Client: What is the target, and where does our nanobody sit?

Consultant: It is an RxLR effector from Phytophthora, possibly just one domain. The site combines helical surfaces with neighboring loops. Every structure and binding effect here is computed, and none of these binders has been made or tested.

Client: Here are the sequences, each numbered sequentially rather than by an antibody scheme.

Target: MKYWVSLKKSDKYVMEKLGLQGLQGQALRTHPKYKTLEKFWYKRESSELDDWFNEGLTLYGAWTRLKLDKVPSAQVMKTNEYKIYVHYVKKYDSMVYNFKNGIWQPPIEFGGTDAEIFAKVQVWAAANRPRWYVKEMLELDGLSKSELVANKFYKKFLDLTGKKP

Starting nanobody: QVQLVESGGGLVQAGGSLRLSCAASGFTISNYINHWYRQAPGKEREWVAAIYAGGGRTHYADSVKGRFTISRDNAKNTVYLQMNSLKPEDTAVYYCNVIRFPTMESYEEYWGQGTQVTVSS

Computed backbone of the complex, before any changes:
């Protein structure tokens, strides 16, 4: 699995090695090795997202690369592209957090569509990110408590987590 | 045999220009995020500029925006820092750095030896 991703092995090759060739639908999904195939797909996606980070792609850059800006708001969370975006947010957040006190830090881009910003807020709430992190990512440092609760994105974070301002 | 070699430092009067070079050997420089850092006497090392892997997105510290330009020549496996409108405050040892995150939980990083830039008033 680990070497298959780095050697850029095809789906066909991996399925043959797992004994999955020719299987589709339920027969594929119920096979004992299907979870191994899912791990291969996830690791390949993760490798592509590592490339995105090394290329300097910001979170909103990933949103537009995945064309989520062209999906109606009611449908965006149901797309596979949205799941990839969430995966990138989690990886990106870890990097920002790990380099917080470093000389260099990953770029923080403020300003995307409301849909993209709410998507990040949901990821941060689910990850139980501290208030200082969310304030930094939303460029809300220095605001009073009343200004913070008036901000629709920060209010959403507080609503999702039950945290006080 | 991984190596980064900086060159182009020296003494220059305020308002002048210098071009620093960082030549890489033993690896492909465009696969890495390429940084310039600097350290003035008695101060902490600070980040100056980055050029990213692949398409070469660039970012700059506020203190150098509009005056410095980072660029990369992939055919020569070399990164440059064009420094214009130099000020005495730019006096420092300048370091070339490359870093890549093969996974975002680990990294590969190399440093050059540094090159002195001195800006006289």
């Amino acid at each position: 699995m680990k070497y298959w991703v780095s050697l850029k092995k095809s789906d066909k090759y991996v399925m043959e090695k797992l004994g999955l060739q020719g299987l589709q639908g339920q027969a594929l999904r119920t096979h004992p090795k299907y979870k191994t195939l899912e791990k291969f797909w996830y690791k390949r996606e993760s490798s592509e997202l590592d490339d995105w980070f090394n290329e300097g792609l910001t979170l909103y850059g990933a949103w537009t690369r995945l064309k989520l800006d062209k999906v109606p708001s009611a449908q965006v969370m149901k797309t596979n592209e949205y799941k990839i975006y969430v995966h990138y947010v989690k990886k990106y957040d870890s990097m920002v957090y790990n380099f917080k006190n470093g000389i260099w830090q990953p770029p923080i881009e403020f300003g995307g569509t409301d849909a993209e910003i709410f998507a990040k807020v949901q990821v941060w709430a689910a990850a139980n990110r501290p208030r200082w992190y969310v304030k930094e990512m939303l460029e809300l440092d220095g605001l009073s408590k009343s200004e913070l609760v008036a901000n629709k994105f920060y209010k959403k974070f507080l609503d999702l987590t039950g945290k006080k301002p | 045999q991984v190596q980064l070699v900086e060159s182009g430092g020296g003494l220059v009067q305020a308002g002048g220009s210098l071009r620093l070079s960082c030549a890489a050997s033993g690896f492909t420089i465009s696969n890495y995020i390429n940084h310039w850092y600097r350290q003035a006497p008695g101060k902490e090392r600070e980040w100056v500029a980055a050029i990213y892997a692949g398409g070469g997105r660039t970012h700059y510290a506020d203190s150098v925006k509009g005056r410095f330009t980072i660029s990369r020549d992939n055919a020569k496996n070399t990164v440059y820092l064009q420094m214009n409108s130099l000020k005495p405050e730019d006096t420092a040892v300048y370091y070339c750095n490359v870093i890549r995150f093969p996974t975002m939980e680990s990294y590969e990083e190399y440093w050059g030896q540094g090159t002195q830039v001195t800006v006289s008033s």

The start is our baseline until a candidate beats it. What about A53N in CDR2?

Consultant: Binder A53 rests against target N54, and their backbones share a hydrogen bond. The substitution is predicted to impair binding severely. The asparagine bonds to target E55's backbone instead, while binder W47 and Y52 lose target W104. The larger side chain probably displaces the loop.

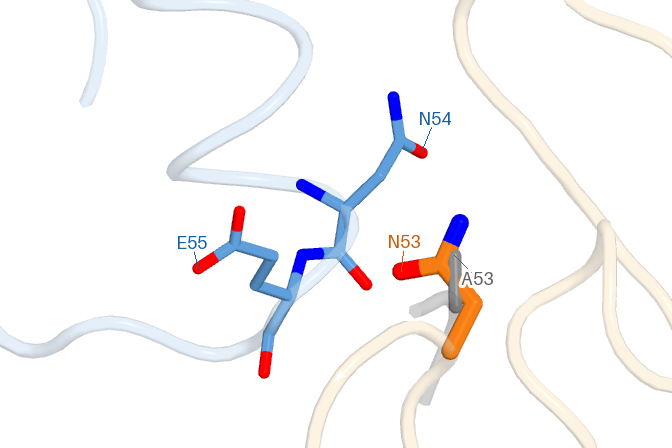
A53N beside target N54 and E55, with the old side chain gray, the new orange and target residues blue. In every panel, a dashed line is a polar contact in that particular model; the text follows the consensus of the predictions, so the two can differ.

Client: And Y52W/A53R/G54S, all in CDR2?

Consultant: Binder Y52 lies across target N54, E55, G56, W104 and P107; A53 holds target N54, and G54 has no steady contact. This is expected to be a much weaker binder. No reliable pose emerges, so crowding is only a guess.

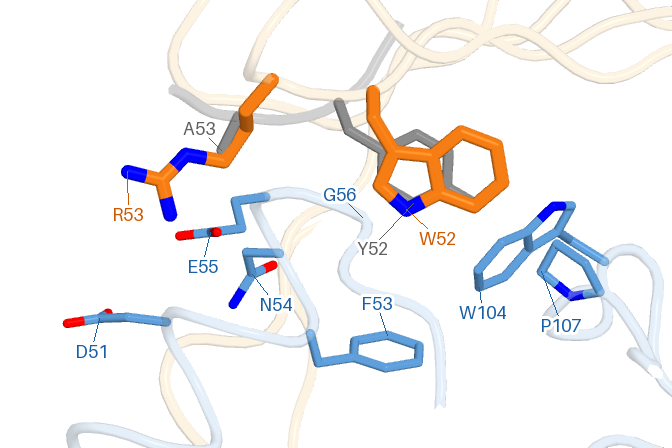
Y52W and A53R with target N54, E55, G56, W104 and P107.

Client: What does I99M do in CDR3?

Consultant: Binder I99 has no consistent partner. The change is predicted to improve binding and enters the baseline. Methionine reaches target W104, as does binder framework residue Y37. A longer, flexible nonpolar chain plausibly fits against that indole ring better than branched isoleucine.

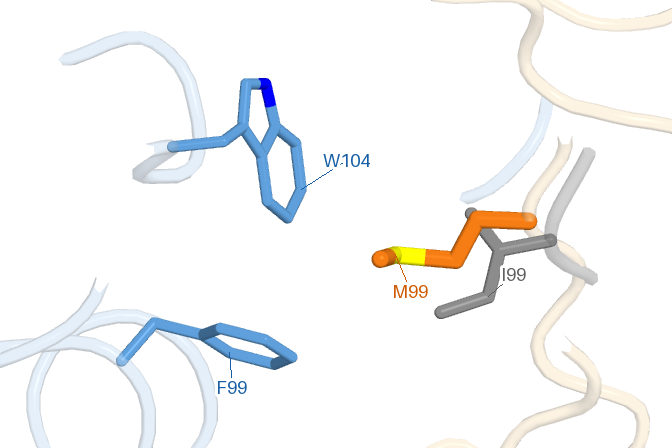
I99M with target F99 and W104.

Client: How about F101W, also in CDR3?

Consultant: Binder F101 nestles among target F53, M95, F99 and W104, with a backbone hydrogen bond to target N54. Tryptophan is computed to be highly unfavorable. It keeps those partners, but binder Y52 loses target N54 and binder R57 loses target G56. The bigger ring may lever CDR2 away.

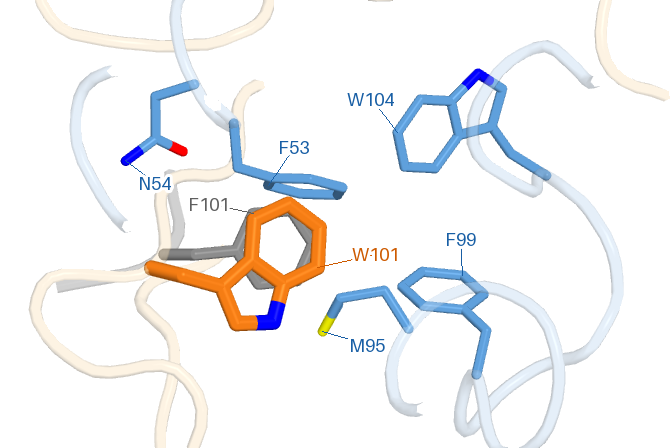
F101W among target F53, N54, M95, F99 and W104.

Client: And I33T in CDR1?

Consultant: Binder I33 leans on target N54. Threonine is predicted to be very harmful. It bonds to that residue's backbone and touches target W104, but binder framework residues Y37 and W47 lose W104, and R45 loses target I103. New hydrogen bonds apparently cannot compensate for disturbed nonpolar packing.

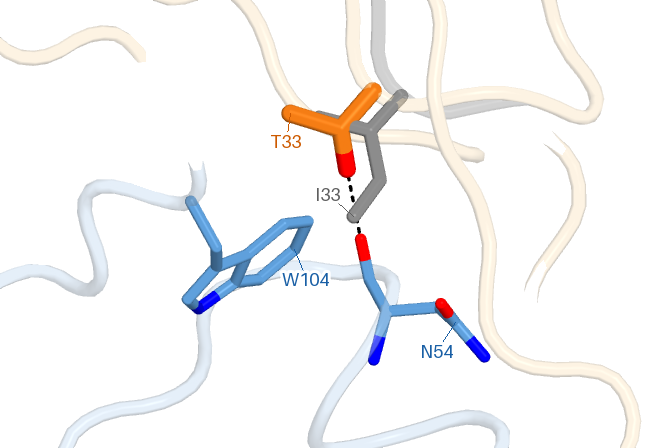
I33T with target N54 and W104.

Client: What about R57H/R100K/Y107S?

Consultant: In CDR2, binder R57 bonds to target E55's backbone and lines G56 and L57, near the like-charged target R65. In CDR3, R100 grazes target N54 and Y107 meets target F99. Together they are predicted to impair binding greatly. Histidine only brushes E55, lysine still grazes N54, and serine loses F99. Binder M104 also leaves target D50 and F53, so the damage may be shared.

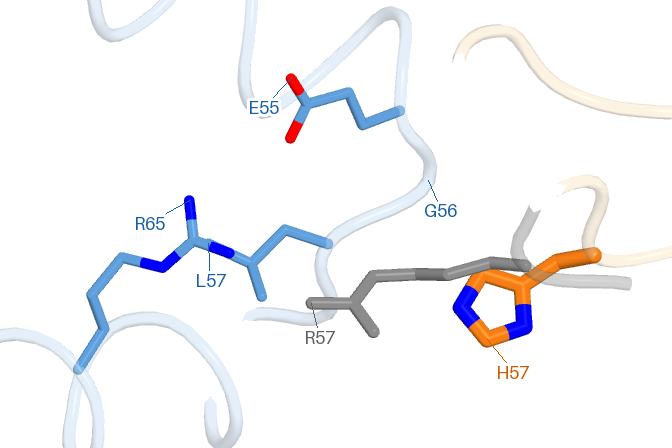
R57H with target E55, G56, L57 and R65.

Client: Suppose we make Y52S/A53V/R57F?

Consultant: These CDR2 residues together cover the target from N54 through L57. We should expect a far weaker binder, and the complex cannot be placed with confidence. Losing both tyrosine's broad ring and arginine's hydrogen bond could explain it.

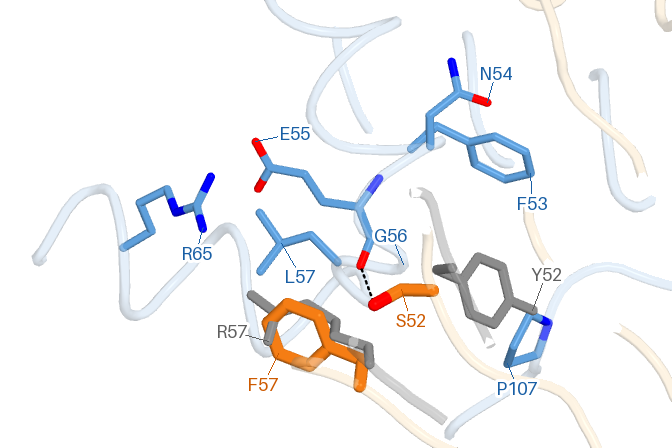
Y52S and R57F with target N54, E55, G56, L57 and P107.

Client: And N31D/H59Y/R100Y?

Consultant: Binder N31 in CDR1 has no steady partner, H59 in CDR2 touches target P107, and R100 skims target N54. The combination is computed to be favorable and becomes the baseline. Y59 bonds to target G56's backbone and covers G56, T58 and P107, while Y100 settles against N54. D31 stays unengaged, and binder Y52 loses target W104. The tyrosines' reach probably helps, though this candidate cannot apportion credit.

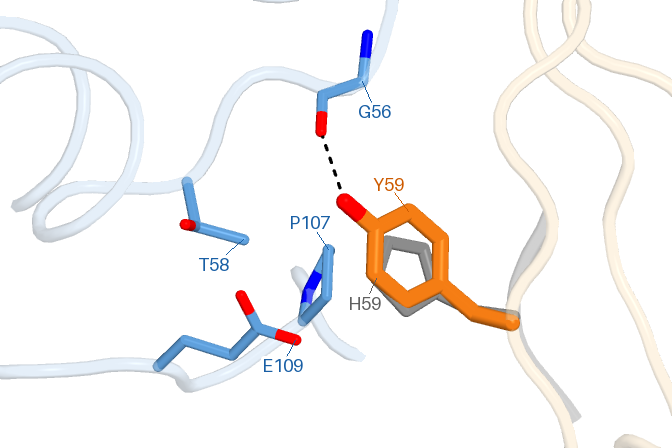
H59Y with target G56, T58, P107 and E109.

Client: How does Y100F/M104H/Y107I fare in CDR3?

Consultant: Binder Y100 contacts target N54, M104 spans target D50, F53, K91 and M95, and Y107 meets target F99. The set is predicted to be harmful. Phenylalanine and isoleucine keep their partners, but histidine touches only target S94 and M95, and binder Y37 and W47 lose target W104. A rigid polar ring may follow the helical surface less well than methionine.

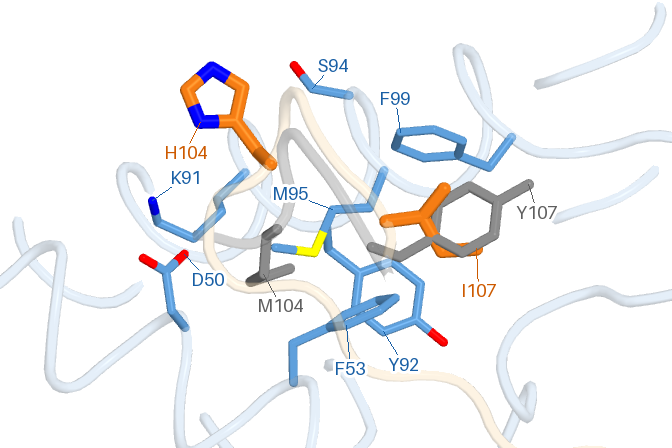
M104H and Y107I with target D50, F53, K91, S94, M95 and F99.

Client: What about S106Y?

Consultant: Binder S106 in CDR3 makes no lasting target contact. Tyrosine is predicted to be harmless but no real help, so serine stays. The ring finds no partner either, which probably explains the indifference.

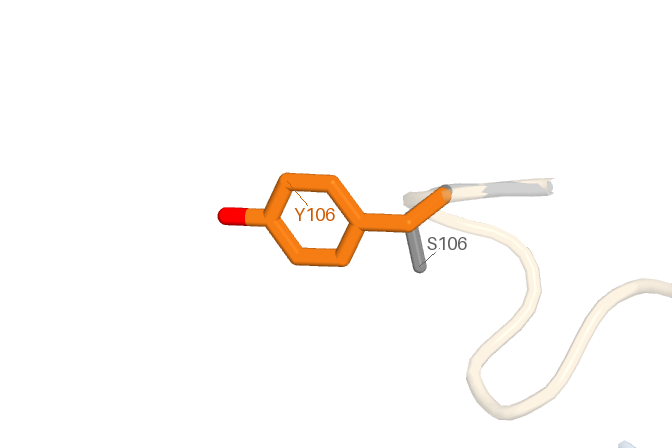
S106Y, with no target residue near enough to draw.

Client: And Y59N?

Consultant: Binder Y59 covers target G56, T58 and P107 and bonds to G56's backbone. The substitution is predicted to impair binding. Asparagine merely brushes P107 and loses the bond, suggesting that a polar group needs sufficient reach here.

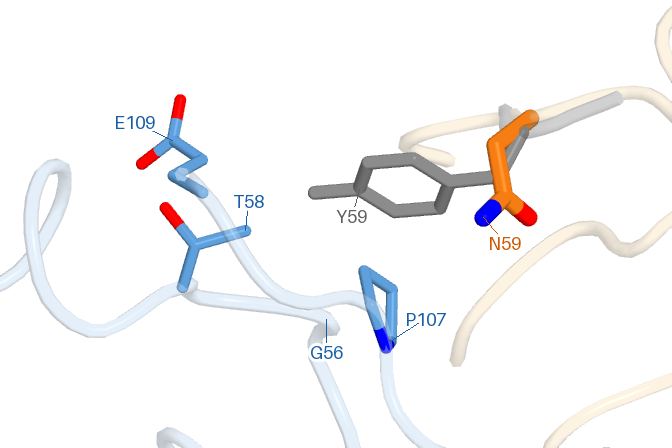
Y59N with target G56, T58, P107 and E109.

Client: What happens with Y52W/Y59H/Y107K?

Consultant: Binder Y52 and Y59 share target G56 and P107, while Y107 adjoins target F99. This is computed to be strongly unfavorable. Tryptophan adds target F53 and W104 but drops N54, histidine retains only P107, and lysine keeps F99. Binder E105 gains a salt bridge to target K91 but approaches like-charged target D50. Losing Y59's hydrogen bond likely contributes.

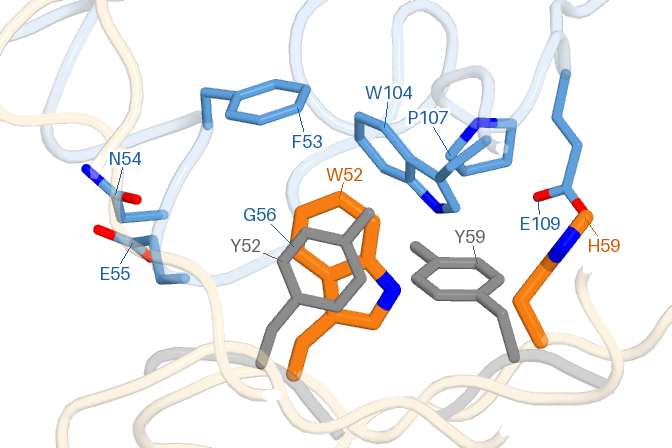
Y52W and Y59H with target F53, E55, G56, W104 and P107.

Client: And Y100F/F101R/Y107F?

Consultant: Binder Y100 touches target N54, F101 fills the nonpolar patch around target F53, and Y107 meets target F99. The result is expected to be a much weaker binder, with no dependable pose. Putting arginine's charge into that patch is the likeliest cause, though it is not isolated.

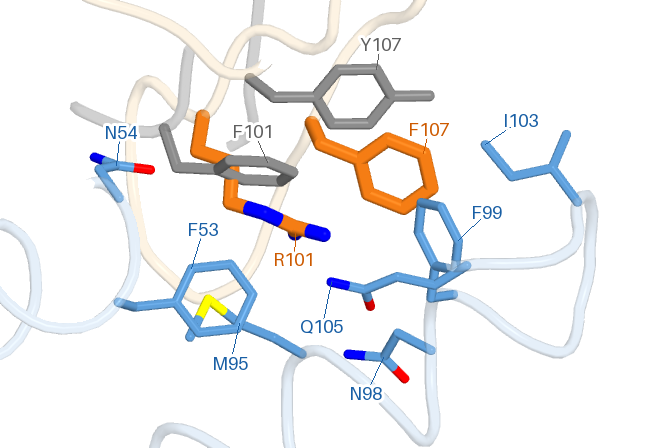
F101R and Y107F with target F53, N54, M95 and F99.

Client: What about A53V/Y59A/T103Y?

Consultant: Binder A53 and Y59 bond to the backbones of target N54 and G56 respectively, and T103 in CDR3 grazes target D50. A large loss of binding is predicted. Valine preserves its bond and tyrosine still only grazes D50, but A59 keeps just target P107. Binder R57 shifts its bond from target E55 to G56. Removing Y59's ring is again a suspect.

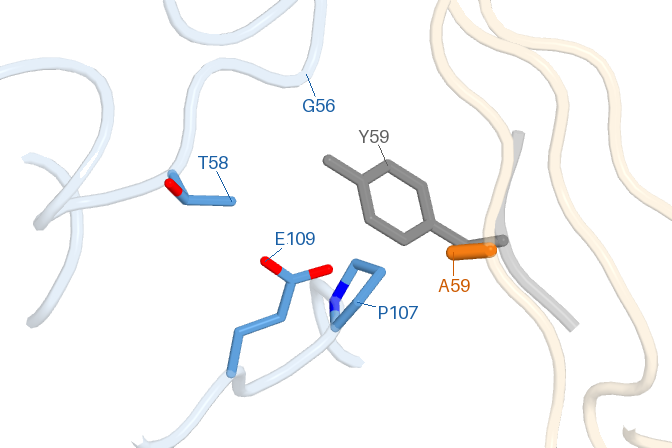
Y59A with target G56, T58, P107 and E109.

Client: And M99S?

Consultant: Binder M99 lies against target W104. Serine is computed to be unfavorable. It has no steady contact, which supports the idea that this position needs nonpolar reach.

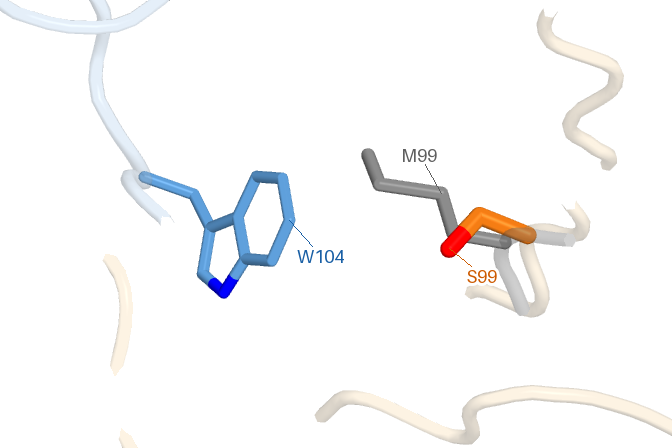
M99S beside target W104.

Client: How about Y52L/Y100H/Y107N?

Consultant: These binder tyrosines cover the target's G56 and P107 region, N54 and F99, respectively. Replacing them is predicted to be very harmful, and no trustworthy pose remains. Lost ring surface may matter, but no single substitution can be blamed.

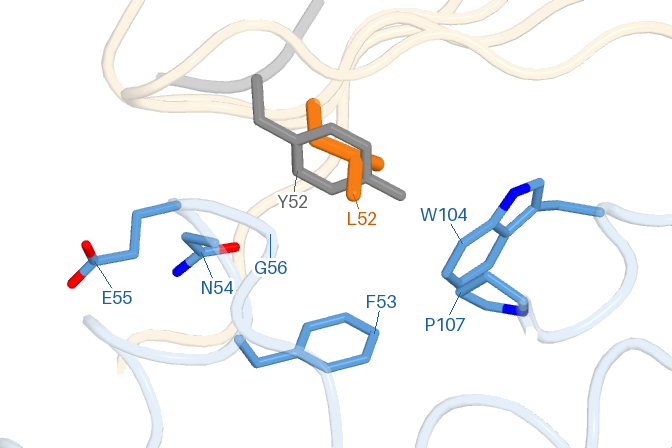
Y52L with target N54, E55, G56 and P107.

Client: And I29V/H35N/Y107R?

Consultant: In CDR1, binder I29 has no steady contact and H35 touches target W104; in CDR3, Y107 meets target F99. This candidate is expected to be a stronger binder and becomes the baseline. Valine stays unengaged, asparagine only skims W104, and arginine keeps F99. Arginine can lie flat on an aromatic ring, but these contacts do not explain the gain.

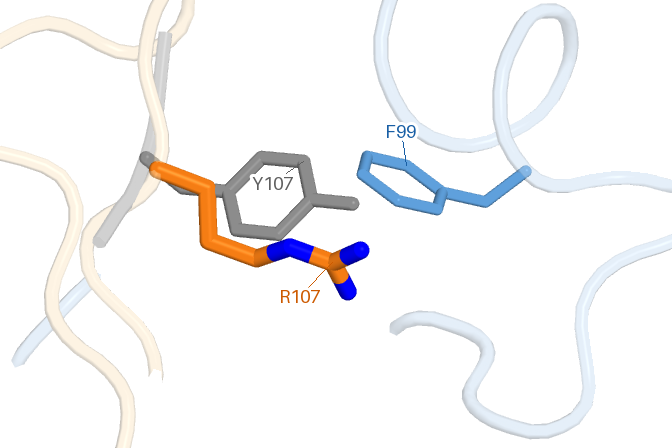
Y107R beside target F99.

Client: What does F101S do?

Consultant: Binder F101 still sits among target F53, M95, F99 and W104, bonded to target N54. Serine is predicted to impair binding drastically. It holds none of these, while binder Y59 loses target G56 and T58, and binder Y100 loses N54. The phenyl ring seems to position the wider interface.

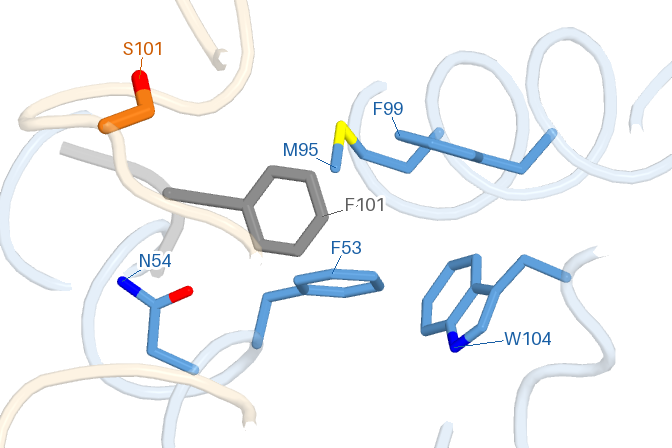
F101S with target F53, N54, M95, F99 and W104.

Client: Which design comes out best?

Consultant: The one carrying I29V/N31D/H35N/H59Y/I99M/R100Y/Y107R. It is expected to be a far stronger binder than the start, and its modelled interface is confident.

Final nanobody: QVQLVESGGGLVQAGGSLRLSCAASGFTVSDYINNWYRQAPGKEREWVAAIYAGGGRTYYADSVKGRFTISRDNAKNTVYLQMNSLKPEDTAVYYCNVMYFPTMESREEYWGQGTQVTVSS

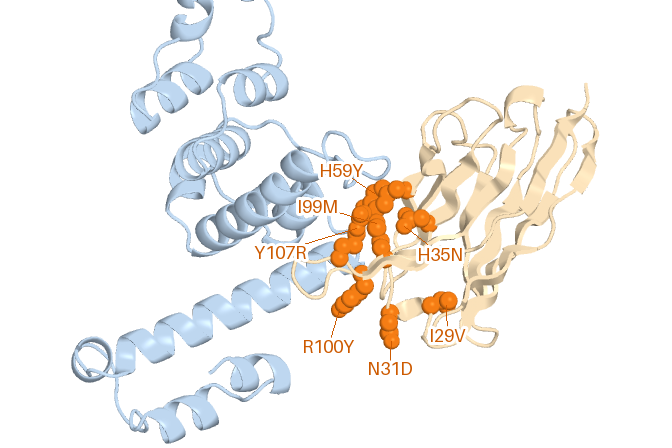
The final complex, target pale blue and binder pale orange, with side chains that differ from the start as orange spheres.

Client: So what does this target want?

Consultant: The predictions favor phenylalanine at binder 101, filling the patch formed by target F53, M95, F99 and W104, with methionine at binder 99 reaching W104. They favor tyrosine at binder 59 for its ring and its bond to target G56, and small A53 and nonpolar I33 beside target N54. Framework Y37 and R45 cover target I103.

Binder Y52, R57, Y100, M104 and R107 also line the interface and look worth keeping, although they change only in combinations. Avoid enlarging or shrinking binder 101, shortening 59 or 99, or trading nonpolar packing for an extra hydrogen bond.